# Nanobody substitutions against a HicB-like antitoxin

The target is a bacterial HicB-like antitoxin domain-containing protein.

Target sequence: MQVTAVLSPAPEGGYTAYNPETGTTSQGESIEDALANLREAVELFLEEFPMKLDGAPIVTSFNIAA

Starting nanobody, numbered sequentially rather than by an antibody scheme: QLQLVESGGGLVQAGGSLRLSCTASGFALTLGWFRQGPGKEREFVASIWVGSGTTYYADSVKGRFTISRDNAKNTLYLQMNSLKSEDTAVYYCAASLTAGATRLSQFDYWGKGTRVTVSS

A model of the two together, with the target as the first chain:
């Protein structure tokens, strides 16, 4: 099953990863570590709180005045 | 709703050992221990990522403290060896919905704390 990861640099160093489908978050020193932790977090969440995933969200970007 | 109840605090002589326990009820991704000494800010001690079982420690306790978890009893432990007077603090069990959490701001649920006093 494919799900979404949104990665962000953490202010303290490393990365956070966010899964919008379940609302889970993870942390890692590298992108790979944050993703590995997020994968397991999503799986644990869905084991505890089963839910139907009706397709991936659309993720995009747009400009704002800075 | 997540509930955390600590136990095992007390008075111990320097060089001694003490084991803290925390019973957790509810869902968490990371469980951990923080402490707050007199006149100090609450600081990270140790945490365990429930998924992989990866453990994290503050430098000041590495090699002396061991965090562990009993899945069957839903209990978190902190084994504290070679205790020093600077380890005197109220120790808090904490839980996070961030996998791999180690920072104070990442922990959302807290116990009431258990006092550890290390006498010289």
């Amino acid at each position: 099953m494919q799900v979404t990861a949104v990665l962000s640099p953490a202010p303290e160093g490393g990365y956070t990863a966010y899964n919008p489908e379940t609302g889970t978050t993870s942390q890692g020193e590298s992108i790979e570590d944050a993703l590995a932790n997020l994968r397991e977090a999503v799986e644990l969440f869905l084991e505890e709180f089963p839910m139907k995933l009706d397709g991936a969200p659309i993720v995009t970007s747009f400009n704002i005045a800075a | 709703q997540l509930q955390l109840v600590e136990s095992g605090g007390g008075l111990v002589q320097a060089g001694g050992s003490l084991r803290l326990s925390c019973t957790a009820s509810g869902f968490a991704l990371t469980l951990g221990w923080f402490r707050q000494g007199p006149g100090k800010e609450r600081e990270f001690v140790a945490s365990i990522w429930v998924g992989s079982g990866t453990t994290y420690y503050a430098d000041s306790v590495k090699g002396r403290f061991t965090i562990s978890r009993d899945n069957a009893k839903n209990t978190l432990y902190l084994q504290m060896n070679s205790l020093k007077s600077e380890d005197t603090a109220v120790y808090y069990c904490a839980a996070s919905l961030t996998a791999g959490a180690t920072r104070l701001s990442q922990f959302d649920y807290w116990g009431k704390g258990t006092r550890v006093t290390v006498s010289s």

All structures and binding outcomes here are predicted, not measured.

## Mutant 1

Problem: Binder Thr98 rests against target Thr25 and Ser26, while binder Arg103 forms a salt bridge with target Glu12. What follows from T98Q and R103N?

Solution: The mutant is predicted to bind worse and has no reliable placement, so the starting design remains the baseline. Neutral asparagine cannot keep the salt bridge, a plausible cost, though glutamine may contribute.

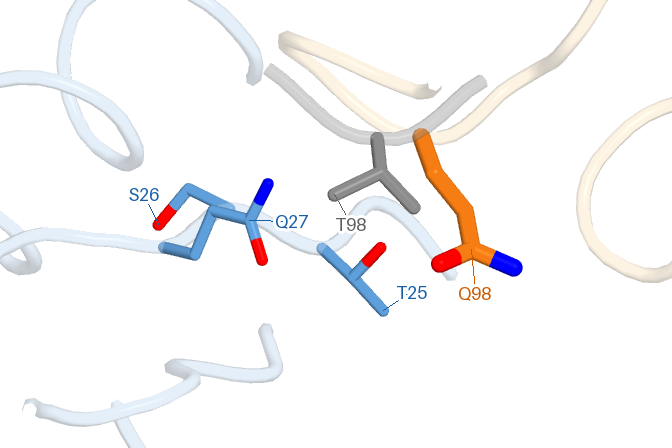
T98Q beside target Thr25, Ser26 and Gln27, with the old side chain gray, the new one orange and target residues blue. In every panel, a dashed line is a polar contact in that particular model; a bond that most other predictions lack is treated as absent in the text.

## Mutant 2

Problem: Binder Phe27 lies against target Leu44, Phe45, Glu48 and Phe49, whereas binder Val50 makes no lasting contact. How do F27P and V50Y fare?

Solution: They are predicted to be damaging and are dropped. The binding geometry becomes uncertain, perhaps because proline cannot cover this largely hydrophobic patch as a phenyl ring does.

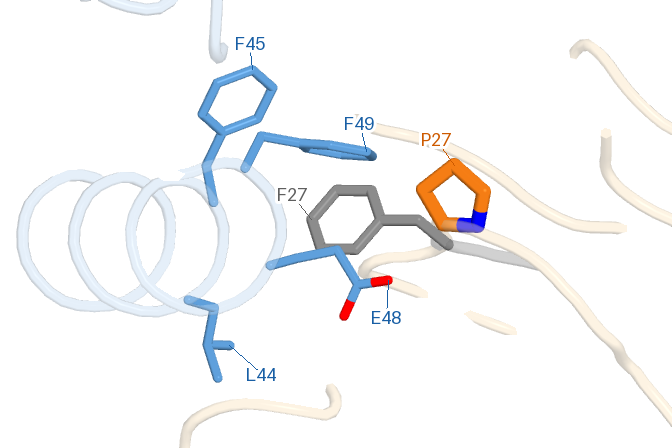
F27P, superimposed on the baseline's pose, near target Leu44, Phe45, Glu48 and Phe49.

## Mutant 3

Problem: Binder Leu97 grazes target Thr25, and binder Thr98 contacts target Thr25 and Ser26. What do L97G and T98I do?

Solution: Predicted binding is worse, and the baseline stands. No dependable complex emerges, so contacts cannot explain why the pair is unfavorable in this sequence.

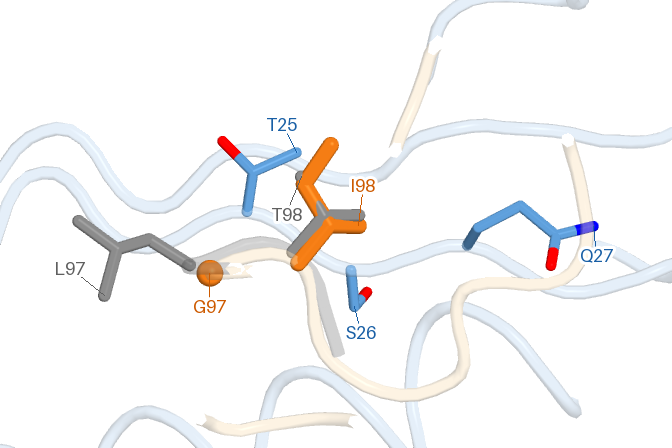
T98I and L97G alongside target Thr25, Ser26 and Gln27.

## Mutant 4

Problem: Binder Ser52 brushes target Glu40. Binder Thr98 and Ala99 lie on target Ser26, with the alanine's backbone hydrogen-bonded to that of target Thr25 and Gln27. What comes of S52Y, T98I and A99Q?

Solution: The combination is predicted to be damaging and is set aside. Its position on the target is unresolved. Glutamine may crowd the paired backbones, but its effect is not isolated.

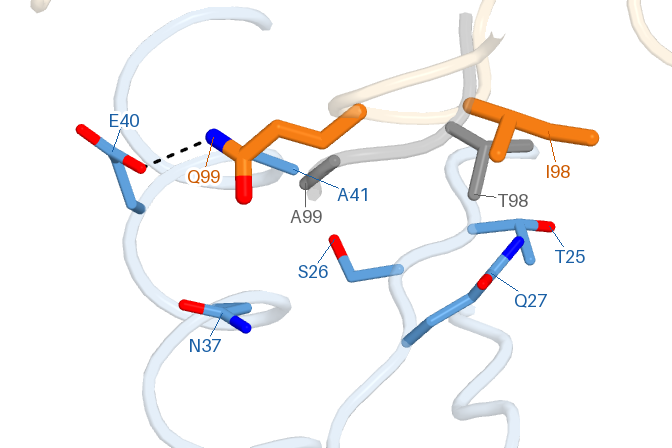
A99Q and T98I with target Thr25 through Gln27, Asn37, Glu40 and Ala41.

## Mutant 5

Problem: Binder Ser52 and Gly100 only just reach target Glu40 and Gln27, respectively. How does a mutant with S52R and G100S compare?

Solution: The pair is predicted to be tolerated, with binding about unchanged, and is not adopted. Binder Arg52 forms a salt bridge with target Glu40, and binder Ser100 hydrogen-bonds to target Gln27 and Asn37. These bonds may only repay the cost of stripping water from polar groups.

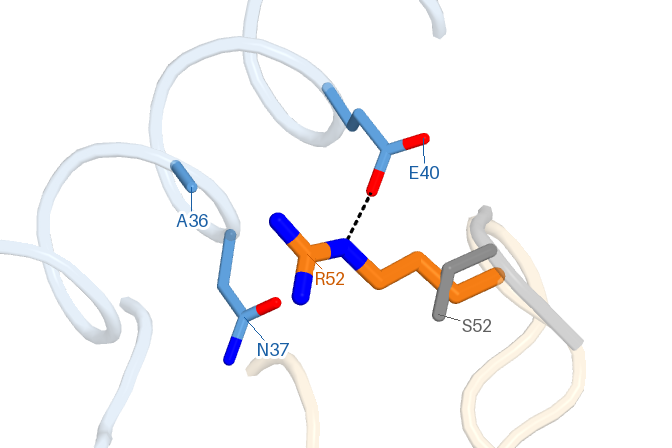
S52R near target Ala36, Asn37 and Glu40.

## Mutant 6

Problem: Binder Phe27 covers the patch around target Leu44, binder Leu97 skims target Thr25, and binder Ala99 pairs with the target's strand. What is expected of F27Y, L97I and A99K?

Solution: This mutant is predicted to bind worse, leaving the baseline in place. It finds no convincing fit. Lysine may be too long for the alanine's site, although either other substitution could matter.

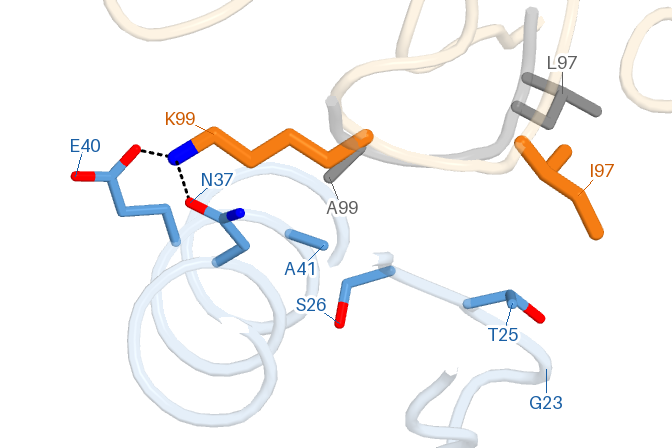
A99K and L97I among target Gly23, Thr25, Ser26, Asn37, Glu40 and Ala41.

## Mutant 7

Problem: Binder Ala101 and Thr102 both make glancing contact with target Gln27. What happens with A101I and T102R?

Solution: The prediction is that they are damaging, and neither is kept. With no trustworthy arrangement to inspect, the cause is unclear; larger side chains might alter the binder loop's shape.

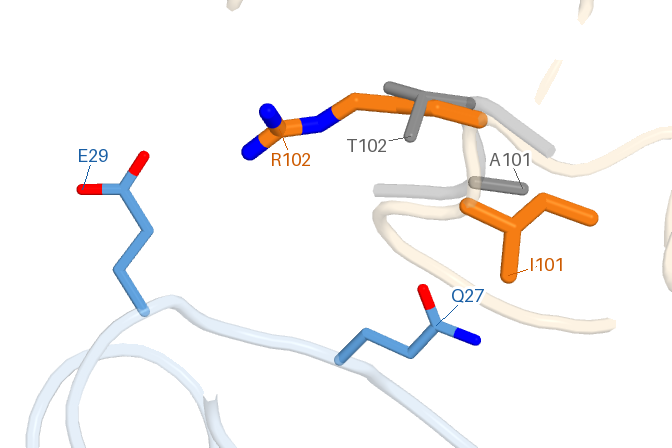
A101I and T102R near target Gln27 and Glu29.

## Mutant 8

Problem: Binder Leu29 touches Ala41 and Leu44 on the target's helix. Binder Trp49 leans on both and on target Glu40 and Asn37, hydrogen-bonding to the latter. What do L29Y and W49Q bring?

Solution: The mutant is predicted to bind better and becomes the baseline. Binder Tyr29 keeps the leucine's contacts, while binder Gln49 hydrogen-bonds to target Asn37 and Glu40. Binder Gly51 and Ser52 also gain hydrogen bonds to that glutamate, and binder Arg103 gains one to the backbone of target Gly13, though binder Phe27 loses target Phe45.

Slim, polar glutamine probably lets its loop settle against the helix's polar residues while tyrosine covers the hydrophobic ones. Neither substitution can be credited alone.

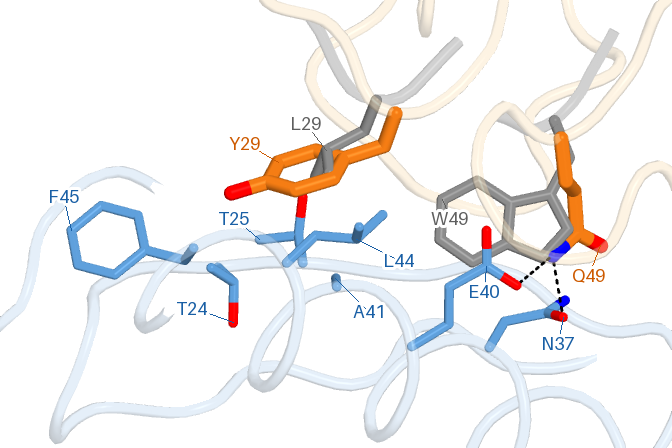
W49Q and L29Y with target residues including Asn37, Glu40, Ala41 and Leu44.

## Mutant 9

Problem: The backbone of binder Gly51 hydrogen-bonds to target Glu40, and binder Gly100 lightly meets target Gln27 and Asn37. What is the effect of G51L and G100T?

Solution: They are predicted to be severely damaging and are discarded. No clear binding mode remains. Either glycine may permit a close approach or backbone turn that a branched side chain hinders.

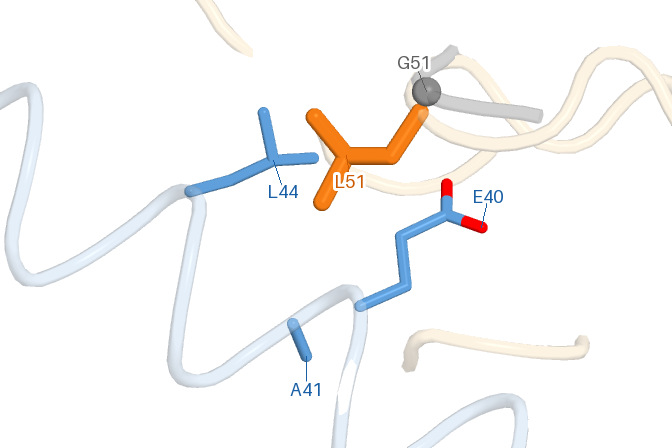
G51L, overlaid on the baseline's pose, beside target Glu40, Ala41 and Leu44.

## Mutant 10

Problem: Binder Tyr29 contacts target Ala41 and Leu44, binder Gly51 bonds to target Glu40, and binder Ser105 grazes target Glu12. How do Y29W, G51Y and S105H perform?

Solution: Far worse binding is predicted, so the baseline holds. The complex is poorly defined. Two enlarged side chains beside the same target helix might keep the binder from seating.

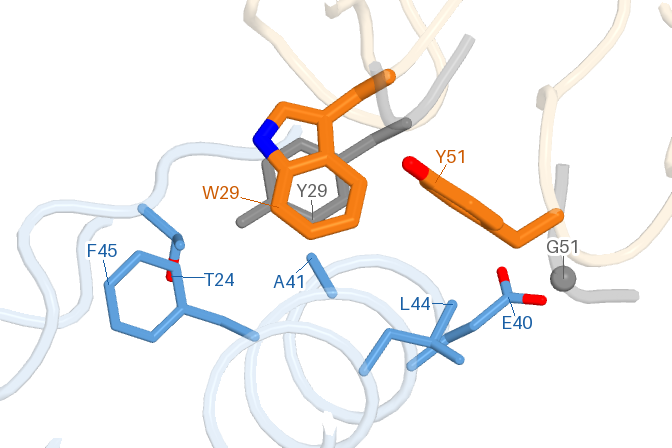
Y29W and G51Y with target Thr24, Glu40, Ala41, Leu44 and Phe45.

## Mutant 11

Problem: Binder Phe27 meets target Leu44, Glu48 and Phe49. Binder Gln49 hydrogen-bonds to target Asn37 and Glu40, and binder Thr98 to target Thr25. What results from F27N, Q49R and T98S?

Solution: The trio is predicted to be highly damaging and is not retained. Its placement is uncertain. Asparagine likely sacrifices hydrophobic cover, and arginine may be too long to reproduce glutamine's bonds.

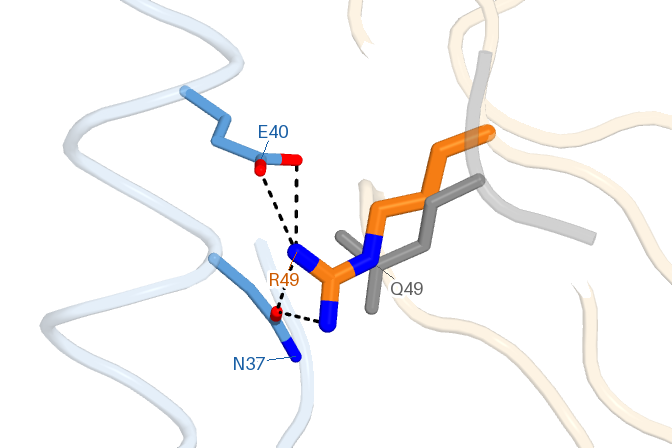
Q49R beside target Asn37 and Glu40.

## Mutant 12

Problem: Binder Tyr29 sits on target Ala41 and Leu44, while binder Thr98 and the backbone of binder Leu97 hydrogen-bond to target Thr25. Where do Y29F, L97G and T98I lead?

Solution: Together they are predicted to be advantageous, and all enter the baseline. Binder Phe29 reaches target Thr24 and Phe45 as well as Ala41 and Leu44. Binder Ile98 lies against target Thr25 and Ser26, and binder Gly97 makes only faint contact.

Without its hydroxyl, the ring may nestle further into the hydrophobic patch. L97G and T98I were predicted to be damaging in mutant 3, which points toward Y29F, but the surrounding sequence differs, so this remains an inference.

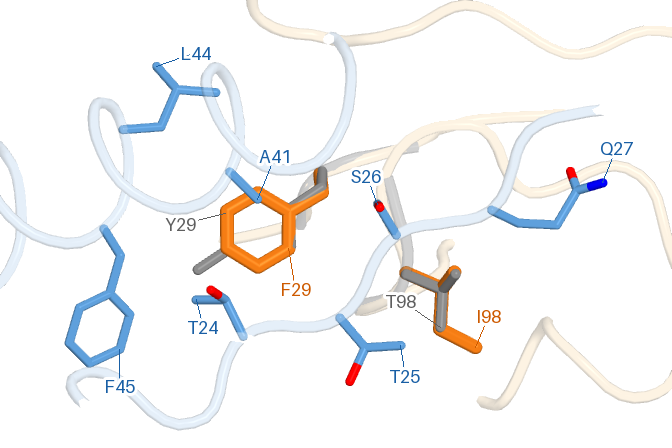
Y29F and T98I against target Thr24 through Gln27, Ala41, Leu44 and Phe45.

## Mutant 13

Problem: Binder Phe29 spans target Thr24, Ala41, Leu44 and Phe45, and binder Gly97 skims target Thr25. What do F29S and G97E change?

Solution: The mutant is predicted to bind much worse and is dropped. Binder Ser29 scarcely reaches target Ala41 and Leu44, while binder Glu97 stays peripheral. Binder Phe27 regains target Phe45, but that probably cannot compensate for the missing ring.

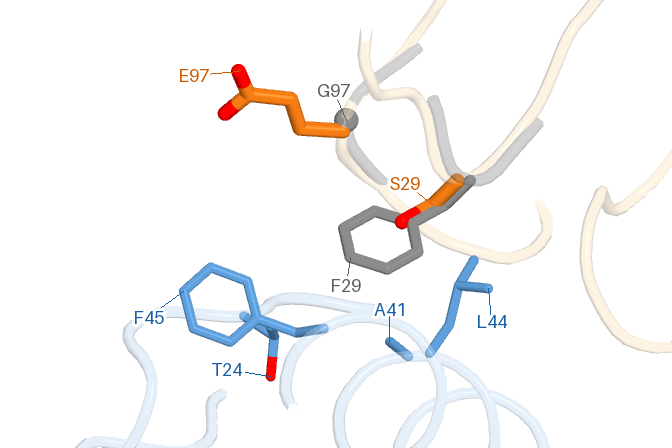
F29S and G97E with target Thr24, Ala41, Leu44 and Phe45.

## Mutant 14

Problem: Binder Gly97 and Ser105 have only marginal contact with target Thr25 and Glu12, respectively. How do G97L and S105R turn out?

Solution: Better binding is predicted, making this the baseline. Binder Arg105 lies along target Pro11 and Glu12, forming a salt bridge with the glutamate, and binder Gln106 gains a hydrogen bond to target Gln27. The restored binder Leu97 hardly engages the target. A long, positive side chain reaching the acidic loop is the likelier explanation, though leucine could also steady the binder's backbone.

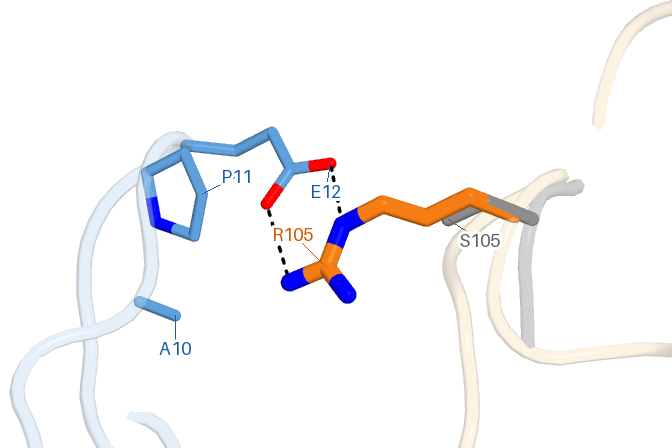
S105R next to target Ala10, Pro11 and Glu12.

## Mutant 15

Problem: Binder Ala99 pairs with the target's strand and touches target Ser26 and Asn37, while binder Arg105 bridges to target Glu12. What follows from A99L and R105E?

Solution: They are predicted to be very damaging, and the baseline stays. Binder Leu99 keeps the backbone bonds but now presses on target Asn37, Glu40 and Ala41. Hydrogen bonds from binder Gly51 and Tyr56 to that helix disappear. Binder Glu105 puts negative charge beside target Glu12, which also loses its salt bridge with binder Arg103. Crowding and repulsion probably both contribute.

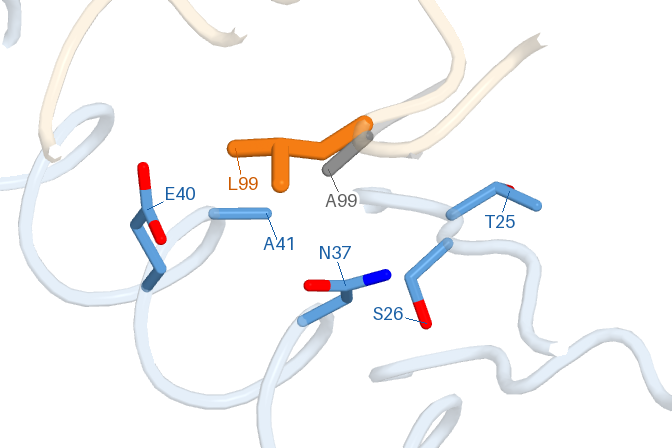
A99L amid target Thr25, Ser26, Asn37, Glu40 and Ala41.

## Mutant 16

Problem: Binder Phe27 rests on target Leu44, Glu48 and Phe49, and binder Gln49 bonds to target Asn37 and Glu40. What is the outcome of F27W and Q49R?

Solution: This pair is predicted to bind far worse and is left behind. No credible complex forms. Sharing Q49R with mutant 11 casts suspicion on arginine despite the nearby negative charge, but tryptophan's bulk may also interfere.

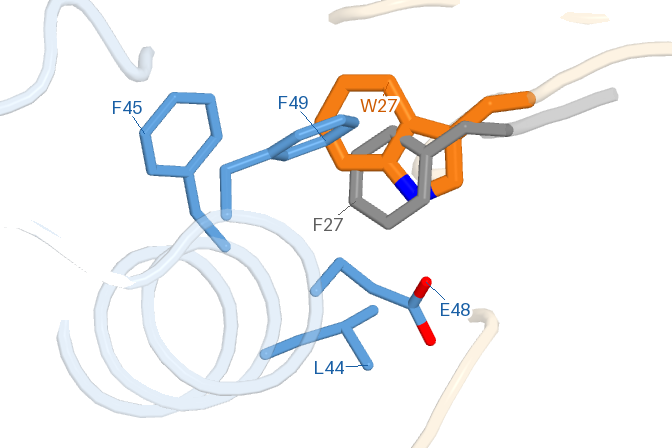
F27W beside target Leu44, Phe45, Glu48 and Phe49.

## Mutant 17

Problem: Binder Phe29 lies between target Thr24 and the helix, while binder Gly100 brushes target Gln27 and Asn37. How do F29N and G100A fare?

Solution: Predicted binding is much worse, so neither carries forward. The binder cannot be placed with confidence. Polar asparagine is presumably a poor replacement for the ring, with alanine's share unknown.

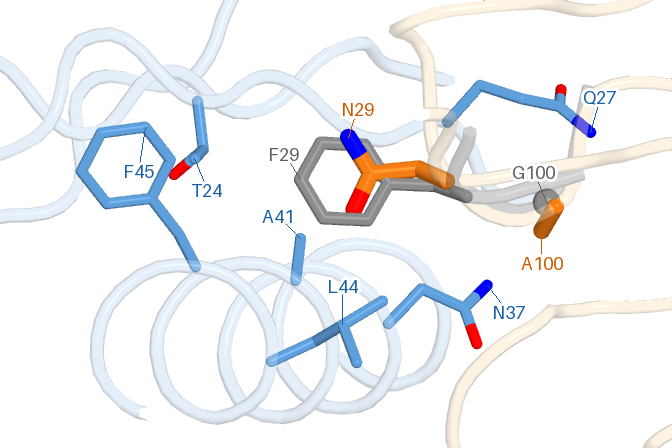
F29N and G100A with target Thr24, Gln27, Asn37, Ala41, Leu44 and Phe45.

## Mutant 18

Problem: Binder Phe29 contacts target Thr24, Ala41, Leu44 and Phe45. Binder Ser52 hydrogen-bonds to target Glu40 through both backbone and side chain. What happens with F29L and S52G?

Solution: The substitutions are predicted to be strongly damaging, and the baseline is unchanged. Binder Leu29 misses target Thr24 and Phe45, and binder Gly52 keeps only the backbone bond. Elsewhere, binder Val50 picks up target Leu44 and binder Arg105 leaves target Pro11. Leucine's shorter reach and the lost serine hydroxyl could each be responsible.

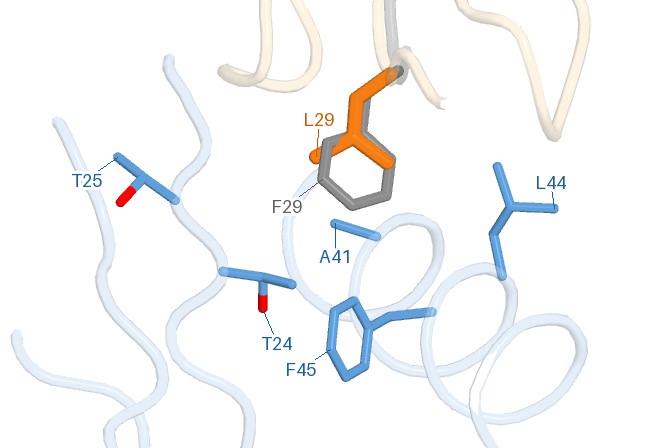
F29L near target Thr24, Thr25, Ala41, Leu44 and Phe45.

## Mutant 19

Problem: Binder Gly51 bonds through its backbone to target Glu40, and binder Ile98 runs along target Thr25, Ser26 and Gln27. What do G51Y and I98H do?

Solution: The mutant is predicted to bind far worse, lacks a settled pose and is not kept. As in mutants 9 and 10, bulk at binder position 51 may obstruct the helix; histidine may also fit the strand poorly.

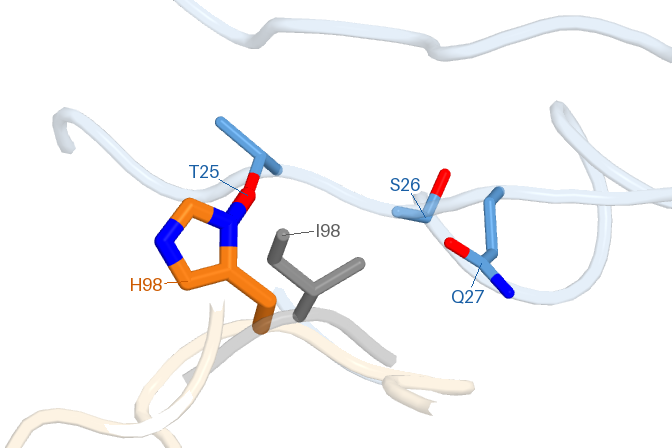
I98H alongside target Thr25, Ser26 and Gln27.

## The resulting design and the target's preferences

The best design is mutant 14: QLQLVESGGGLVQAGGSLRLSCTASGFAFTLGWFRQGPGKEREFVASIQVGSGTTYYADSVKGRFTISRDNAKNTLYLQMNSLKSEDTAVYYCAASLIAGATRLRQFDYWGKGTRVTVSS

It differs from the start by L29F, W49Q, T98I and S105R and is predicted to bind far better, with a confidently modelled interface.

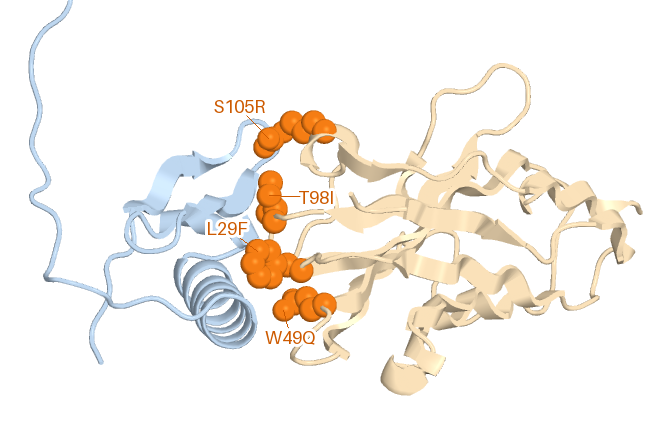
The final complex, with the target pale blue, the binder pale orange and side chains that differ from the start as orange spheres.

On the hydrophobic patch around target Leu44, the predictions favor phenylalanine at binder positions 27 and 29. The helix's polar residues, target Asn37 and Glu40, suit hydrogen-bonding partners: binder Gln49, Ser52, Tyr56 and the backbone of Gly51.

Along the target's strand, the favored arrangement has a small binder Ala99 pairing backbone to backbone, with binder Ile98 alongside and binder Gln106 bonding to target Gln27. Near target Glu12, the predictions favor positive charge from binder Arg103 and Arg105.

They argue against small side chains at binder position 29, bulk at 51 or 99, arginine at 49, negative charge at 105 and replacing the phenylalanine at 27. Because every mutant combines substitutions, each of these preferences is inferred from patterns across mutants.